Designing a helical minibinder against YhbY

The site on the bacterial RNA-binding protein YhbY posed a problem of mixed chemistry. Leucine, isoleucine and proline side chains lay among lysines, an arginine and exposed backbone, so a binder had to cover greasy patches without stranding the polar groups beside them.

Target sequence: MITTKQRSQLKALANTLKPTVIIGKGDLTDNIINEIEVGLYNHEIVKVSALKSCESSARDMCDDVCRVLGCDPVIVVGNRFVVYKPTDKKDFEHLL

Starting binder: GKPTKEEAVKAQYEENKELTLRFVKENPEEKEDVLEVLKEALKELKTAQEAIKGGNEEYLVFFKSKEEAQMLADMLKEFLEELIEEVKAQ

Co-folded model of the target and the binder:
Amino acid sequence: MITTKQRSQLKALANTLKPTVIIGKGDLTDNIINEIEVGLYNHEIVKVSALKSCESSARDMCDDVCRVLGCDPVIVVGNRFVVYKPTDKKDFEHLL
Amino acid sequence: GKPTKEEAVKAQYEENKELTLRFVKENPEEKEDVLEVLKEALKELKTAQEAIKGGNEEYLVFFKSKEEAQMLADMLKEFLEELIEEVKAQ
């Protein structure tokens, strides 16, 4: 589990460097989960925003993503969440 | 060799742009909500840029220098501004 300080640092990184994955009508689909998984593999951190058309809350979708992909929640606020997972990608400079 | 941080960031942005524009094309009724998300990201980035300018350690820990952090934040700003305009043009 990542520390409170690490969470704050990862949040700052996401806001500085990361584009947002948009989830709309249909909520958390298999295609969206795969996109998040690829993002975690390539970058270790993914920022996601849920549009108003989503039936599930950002908190519920974040919990589901973490359960399915084995990643850690960084932050959930409003309609937005950030997840983190160290990558097995070779020669990657790990964030933490 | 492996890509530089700048090259990896540019590749990620192009992929995100393609997916975002496709989403808006396929879901035109969600266009204004997408714009709202992008504009909020730009507001958060402006706060991050001020924190970097002020030397906030949480914003600098992943970068080699304040100058690197500023350069990469400027890249995200340009990306978001371009994407917002392209979404509007859909």

All structures and binding outcomes here came from computer prediction, not from experiments. Each design changed one or two binder residues in the template, meaning the best design up to that point.

1. The first design was p.Ala8Ser/p.Val37Asn. Ala8, in binder helix 1, grazed target His43, while Val37, in helix 2, rested on target Ser49. Predicted affinity fell sharply. Ser8 made no steady contact, although Asn37 hydrogen-bonded to target Ser49 and Asn79. Those bonds may not have repaid the cost of taking an amide out of water, but neither change was tested alone.

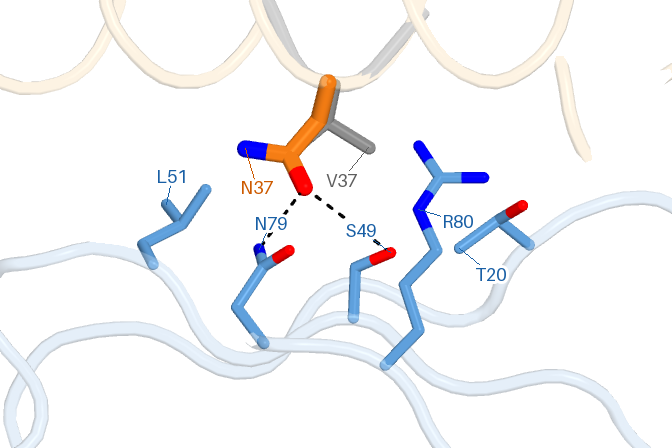
The p.Val37Asn change near target Ser49 and Asn79, with the old side chain gray, the new one orange and target residues blue. These views use one predicted model apiece and draw its polar contacts as dashes; the text follows the consensus of the predictions, so the two can differ.

2. In p.Gln12Arg, the original helix 1 glutamine hydrogen-bonded to target Lys18 and lay against Pro19 and His43. The predicted effect was strongly negative. Arginine kept only His43, and binder Tyr13 lost its bond to the target Leu17 backbone. A longer, positive side chain probably fitted poorly beside a lysine.

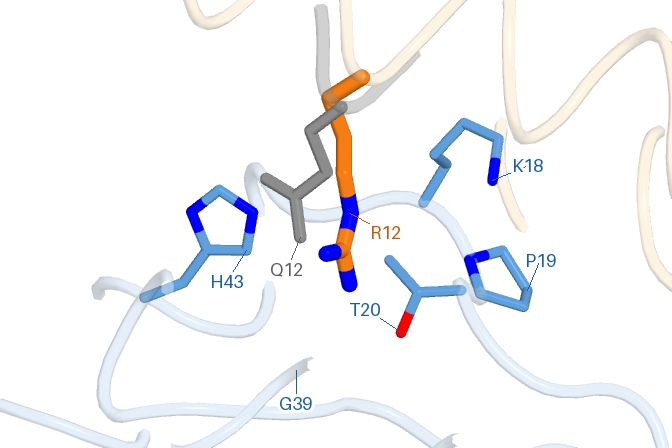
Close-up of p.Gln12Arg with target Lys18, Pro19 and His43.

3. The change p.Asp33Glu lengthened a helix 2 acid that formed a salt bridge with target Lys52. It was predicted to impair binding. Glu33 touched target Leu51 and Lys52 but traded the salt bridge for a bond to the lysine's backbone, suggesting that the extra methylene repositioned the carboxylate unhelpfully.

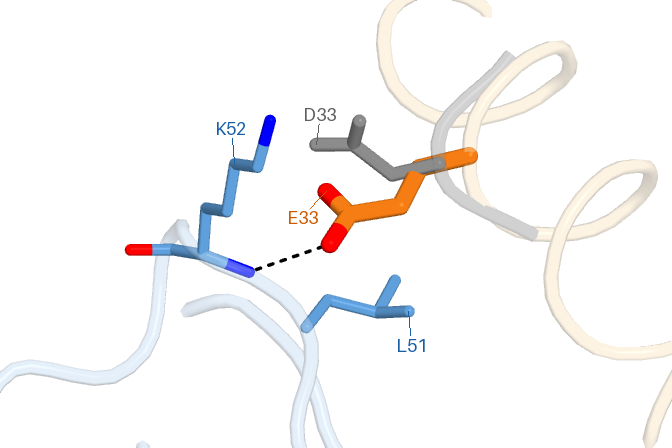
The p.Asp33Glu site beside target Leu51 and Lys52.

4. Next came p.Val61Leu/p.Leu72Tyr. Val61, in helix 3, touched target Gln9, and Leu72, in helix 4, touched target Leu17. Predicted affinity increased, and this design became the template. Both residues kept their partners, while binder Leu76 gained contact with target Lys18. Larger side chains may have filled the interface better, though the credit could not be divided.

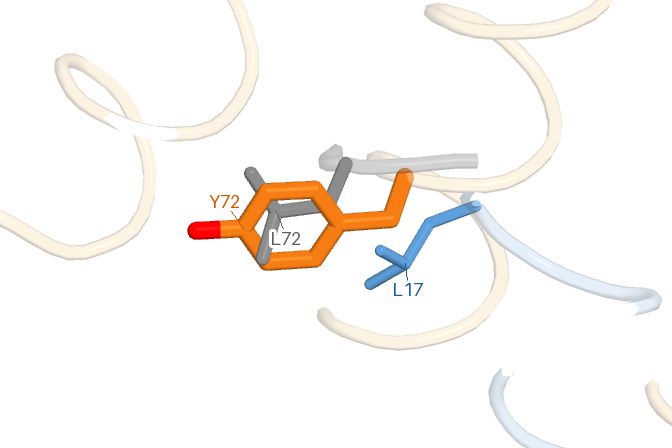
Close-up of p.Leu72Tyr with target Leu17.

5. With p.Tyr13Leu, helix 1 gave up a ring that lay against target Leu17 and Pro19 and hydrogen-bonded to the Leu17 backbone. The calculation disfavored it. Leucine retained only the proline contact, probably because it had neither tyrosine's reach nor its hydroxyl.

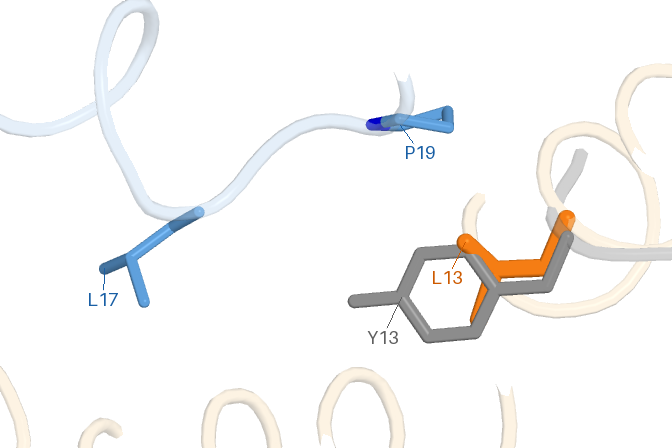
The p.Tyr13Leu change next to target Leu17 and Pro19.

6. The pair p.Ala48Val/p.Leu76Trp enlarged a helix 2 alanine that brushed target Asn15 and a helix 4 leucine that touched target Leu17 and Lys18. Predicted affinity decreased greatly. Val48 met Asn15 and Trp76 added target Thr16, but binder Gln12 and Tyr13 lost their hydrogen bonds to the target. Added bulk at either position may have pushed helix 1 off its partners.

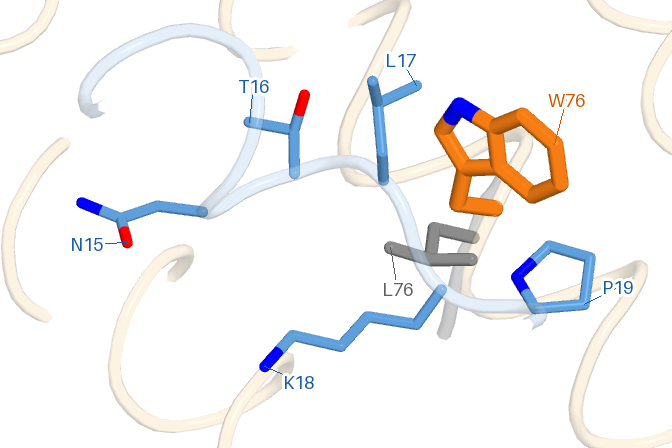
Close-up of p.Leu76Trp with target Thr16, Leu17 and Lys18.

7. In p.Glu30Asp/p.Tyr59Phe, the helix 2 glutamate had touched target Leu51 and hydrogen-bonded to Ser53 and the Lys25 backbone. The helix 3 tyrosine had rested on target Ala12. The predicted effect was negative. Phe59 added target Leu17, whereas Asp30 kept only Leu51. Aspartate was plausibly too short for the hydrogen bonds, although the missing tyrosine hydroxyl could also have mattered.

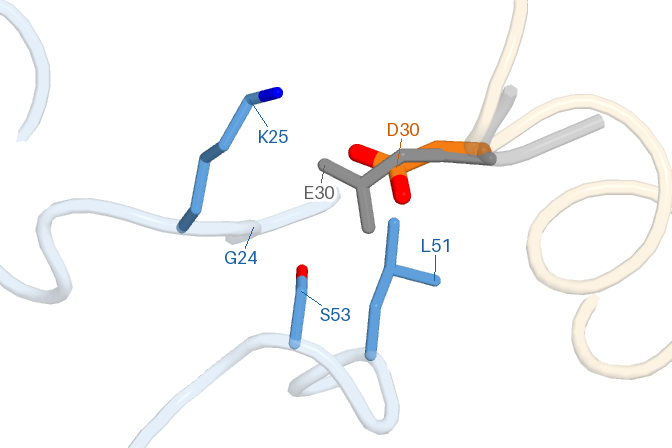
The p.Glu30Asp site with target Lys25, Leu51 and Ser53.

8. The design p.Glu30Gln/p.Phe62Asn changed the same glutamate along with a loop phenylalanine that nestled against target Gln9, Leu10, Leu13 and Leu95. Predicted affinity was about the same, and the template was retained. Gln30 kept Leu51 and the Ser53 bond but lost the bond to Lys25. Asn62 still touched Leu13 and hydrogen-bonded to the side chain and backbone of Gln9, which perhaps offset the lost nonpolar contact.

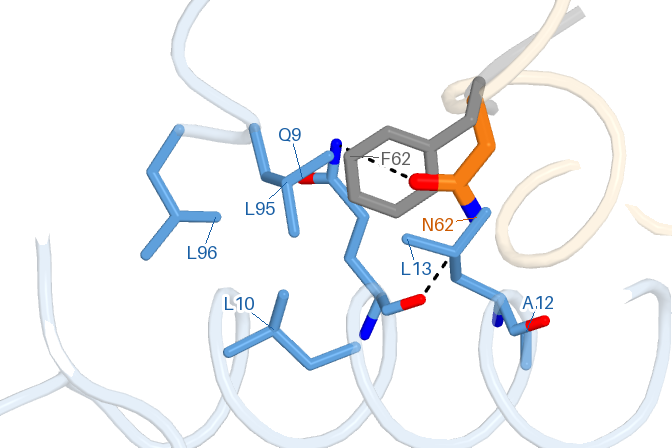
Close-up of p.Phe62Asn among target Gln9, Leu10, Leu13 and Leu95.

9. In p.Lys2Glu/p.Leu76Asp, acids replaced an N-terminal loop lysine that skimmed target Asp91 and the leucine lying on target Leu17 and Lys18. This was predicted to impair binding severely. Asp76 formed a salt bridge with Lys18, but Glu2 sat near the like-charged Asp91, the binder shifted, and its Gln12 and Tyr13 hydrogen bonds vanished. Repulsion, lost cover over Leu17, or both could have been responsible.

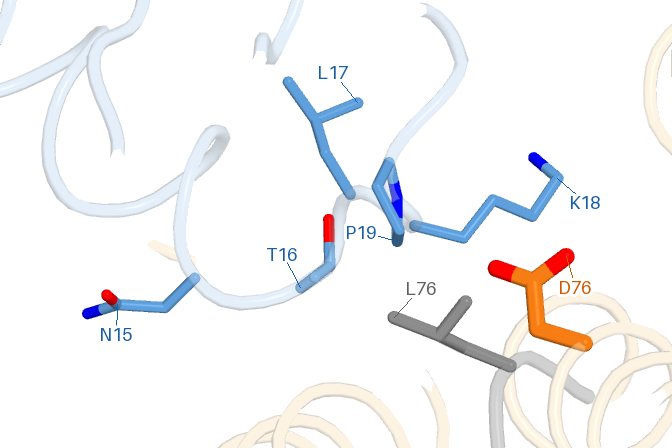
The p.Leu76Asp change beside target Leu17 and Lys18.

10. The change p.Leu61Ile swapped the helix 3 leucine touching target Gln9 for its isomer. Predicted affinity rose, so this became the template, with Tyr72 carried along. Ile61 still touched Gln9. Elsewhere, binder Val9 gained target Leu17 and binder Glu44 settled against target Arg80, while binder Phe63 and Leu76 lost target Leu17 and Lys18, respectively. A subtle adjustment of fit was possible, but the contacts gave no clear explanation.

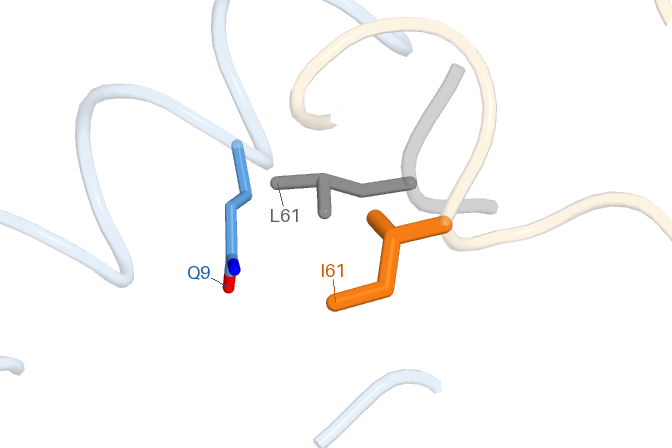
Close-up of p.Leu61Ile with target Gln9.

11. With p.Glu30Tyr, an aromatic ring replaced the glutamate linking target Lys25, Leu51 and Ser53. The calculation strongly disfavored it. The binder could not be placed reliably, so no new contacts could be assigned. The ring may have been too bulky and rigid for this polar spot.

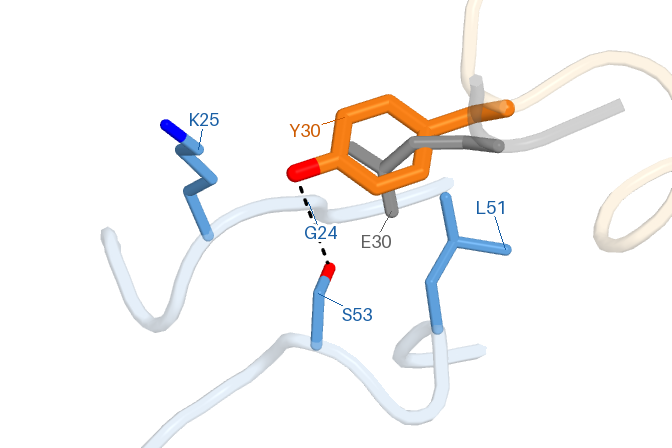
The p.Glu30Tyr site near target Lys25, Leu51 and Ser53.

12. In p.Ile52Leu, the original helix 2 isoleucine made only glancing contact with target Thr16. Predicted affinity fell steeply. Leu52 had no consistent partner, and binder Phe63 and Glu44 lost target Thr16 and Asn15, respectively. These small differences hardly explained the drop, so the branching may have mattered to the binder's own packing.

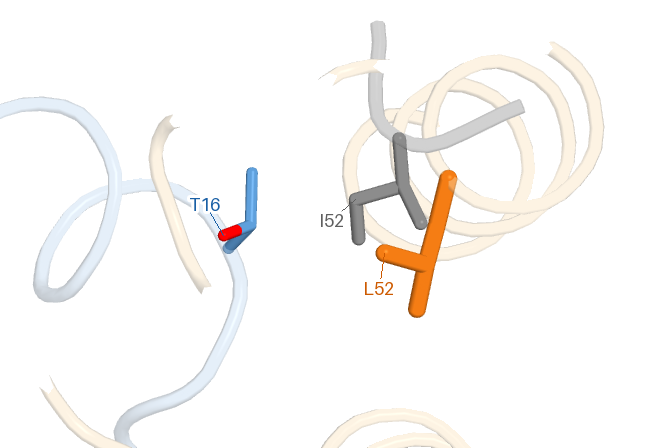
Close-up of p.Ile52Leu with target Thr16.

13. The pair p.Glu44Gln/p.Tyr72Arg altered a helix 2 glutamate that touched target Asn15 and formed a salt bridge with Arg80, plus the tyrosine on target Leu17. The predicted effect was large and negative. Gln44 only grazed its neighbors, and Arg72 lay close to positively charged target Lys18. Both changes made the binder more positive near basic groups, so either could have hurt.

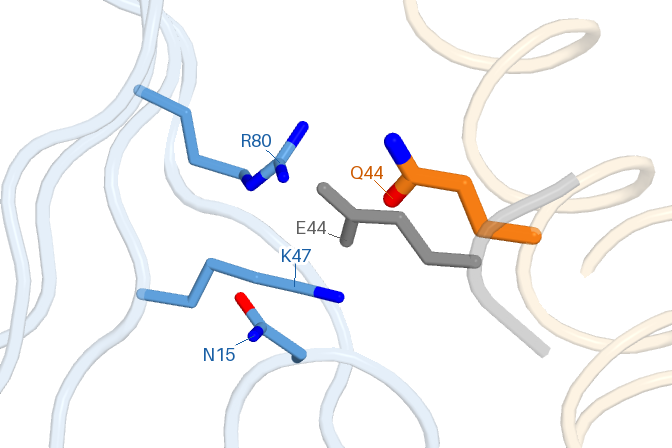
The p.Glu44Gln change with target Asn15, Lys47 and Arg80.

14. The change p.Tyr13Arg replaced the tyrosine that touched target Pro19 and bonded to the Leu17 backbone. Predicted affinity decreased sharply, and no dependable model of the complex emerged. Arginine can donate hydrogen bonds, but taken with the leucine result, this suggested that the site preferred a neutral ring bearing a donor.

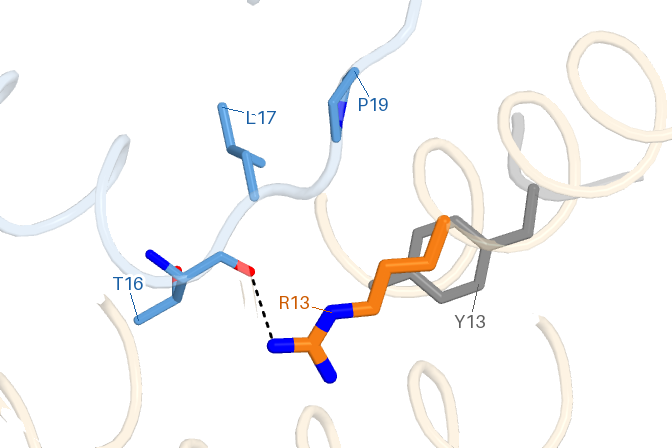
Close-up of p.Tyr13Arg with target Thr16, Leu17 and Pro19.

15. In p.Asn16Ile/p.Glu30Arg, the helix 1 asparagine had touched target Pro19 and hydrogen-bonded to the Thr20 backbone, while Glu30 had held target Lys25, Leu51 and Ser53. The pair was predicted to impair binding greatly, and the binder's position became uncertain. Isoleucine's side chain could not hydrogen-bond, and arginine brought positive charge near target lysines. Either might have sufficed.

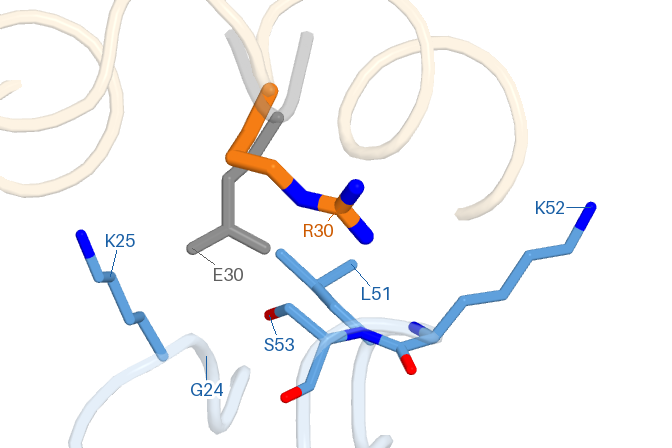
The p.Glu30Arg site among target Lys25, Leu51, Lys52 and Ser53.

16. With p.Phe23Leu, helix 1 gave up a ring spanning target Ile22, Gly24 and Leu51. Predicted affinity fell. Leu23 reached only Ile22, and although binder Val34 and Leu38 also came to touch Ile22, Val34 lost Leu51. Leucine was apparently too small to cover the whole patch.

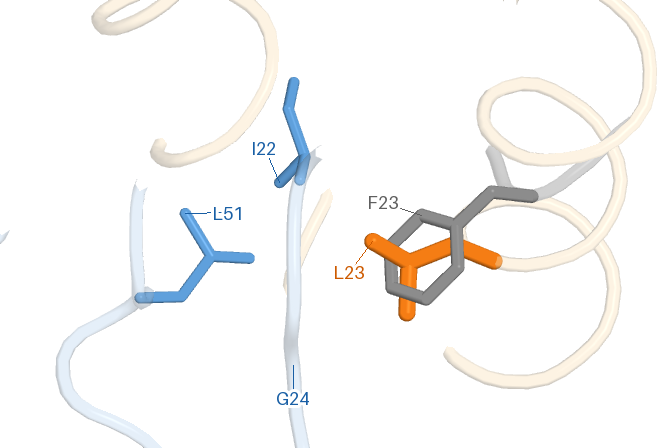
Close-up of p.Phe23Leu with target Ile22, Gly24 and Leu51.

17. The design p.Tyr13Arg/p.Glu58Asp changed the tyrosine on target Leu17 and Pro19 together with a helix 3 glutamate that hydrogen-bonded to target Ser8. It was heavily disfavored by the calculation. Asp58 kept that bond, touched target Gln9 and gained a salt bridge with target Lys5, but Arg13 found no steady partner. The arginine had fared similarly alone and probably explained the loss, leaving the aspartate's value unknown.

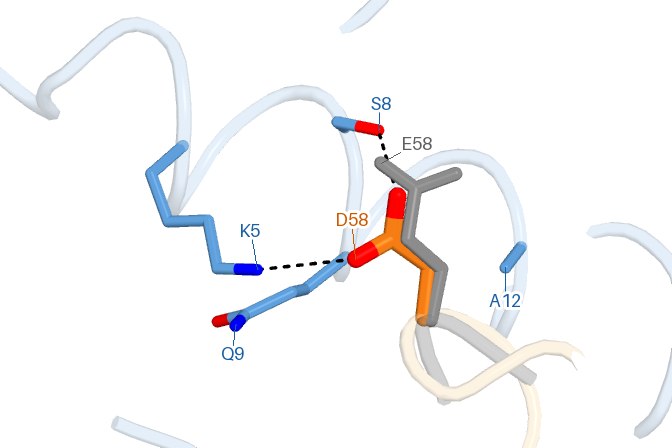
The p.Glu58Asp change with target Lys5, Ser8 and Gln9.

The best design overall was design 10, carrying p.Val61Ile/p.Leu72Tyr relative to the start. Its interface was modelled with confidence, and its predicted binding was better than the starting binder's.

Final binder: GKPTKEEAVKAQYEENKELTLRFVKENPEEKEDVLEVLKEALKELKTAQEAIKGGNEEYLIFFKSKEEAQMYADMLKEFLEELIEEVKAQ

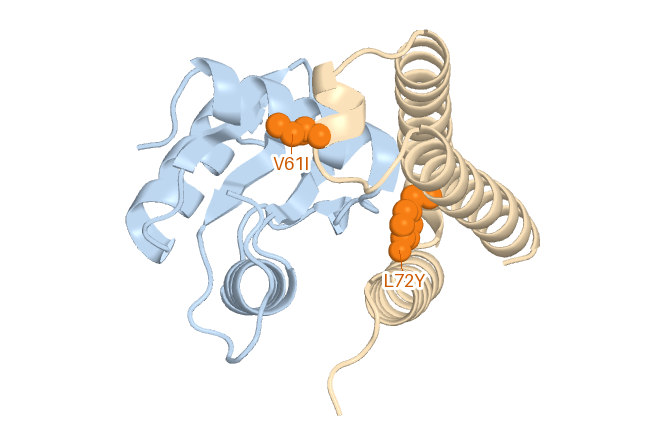
The whole final complex, with the target pale blue, the binder pale orange and the side chains that differ from the start as orange spheres.

The predictions favored a binder that combined fitted nonpolar contacts with well-placed hydrogen bonds. Along target Leu17 to Thr20, that meant a neutral amide at binder position 12 and tyrosine at 13. Binder Asn16 and the uncharged Tyr72 and Leu76 completed this region, though they were tested only in pairs. The target Ile22, Gly24 and Leu51 patch preferred an aromatic ring at binder position 23. Isoleucine beat leucine at binder positions 52 and 61.

Among polar contacts, the calculations favored aspartate at binder position 33 beside target Lys52 and, less certainly, glutamate at 44 opposite target Arg80. Binder position 30 seemed to need the reach of glutamate or glutamine toward target Ser53, while Phe62 appeared replaceable, at least alongside Gln30. The features to avoid were arginine near target Lys18, tyrosine at binder position 30, and new contacts that came at the expense of helix 1's hydrogen bonds.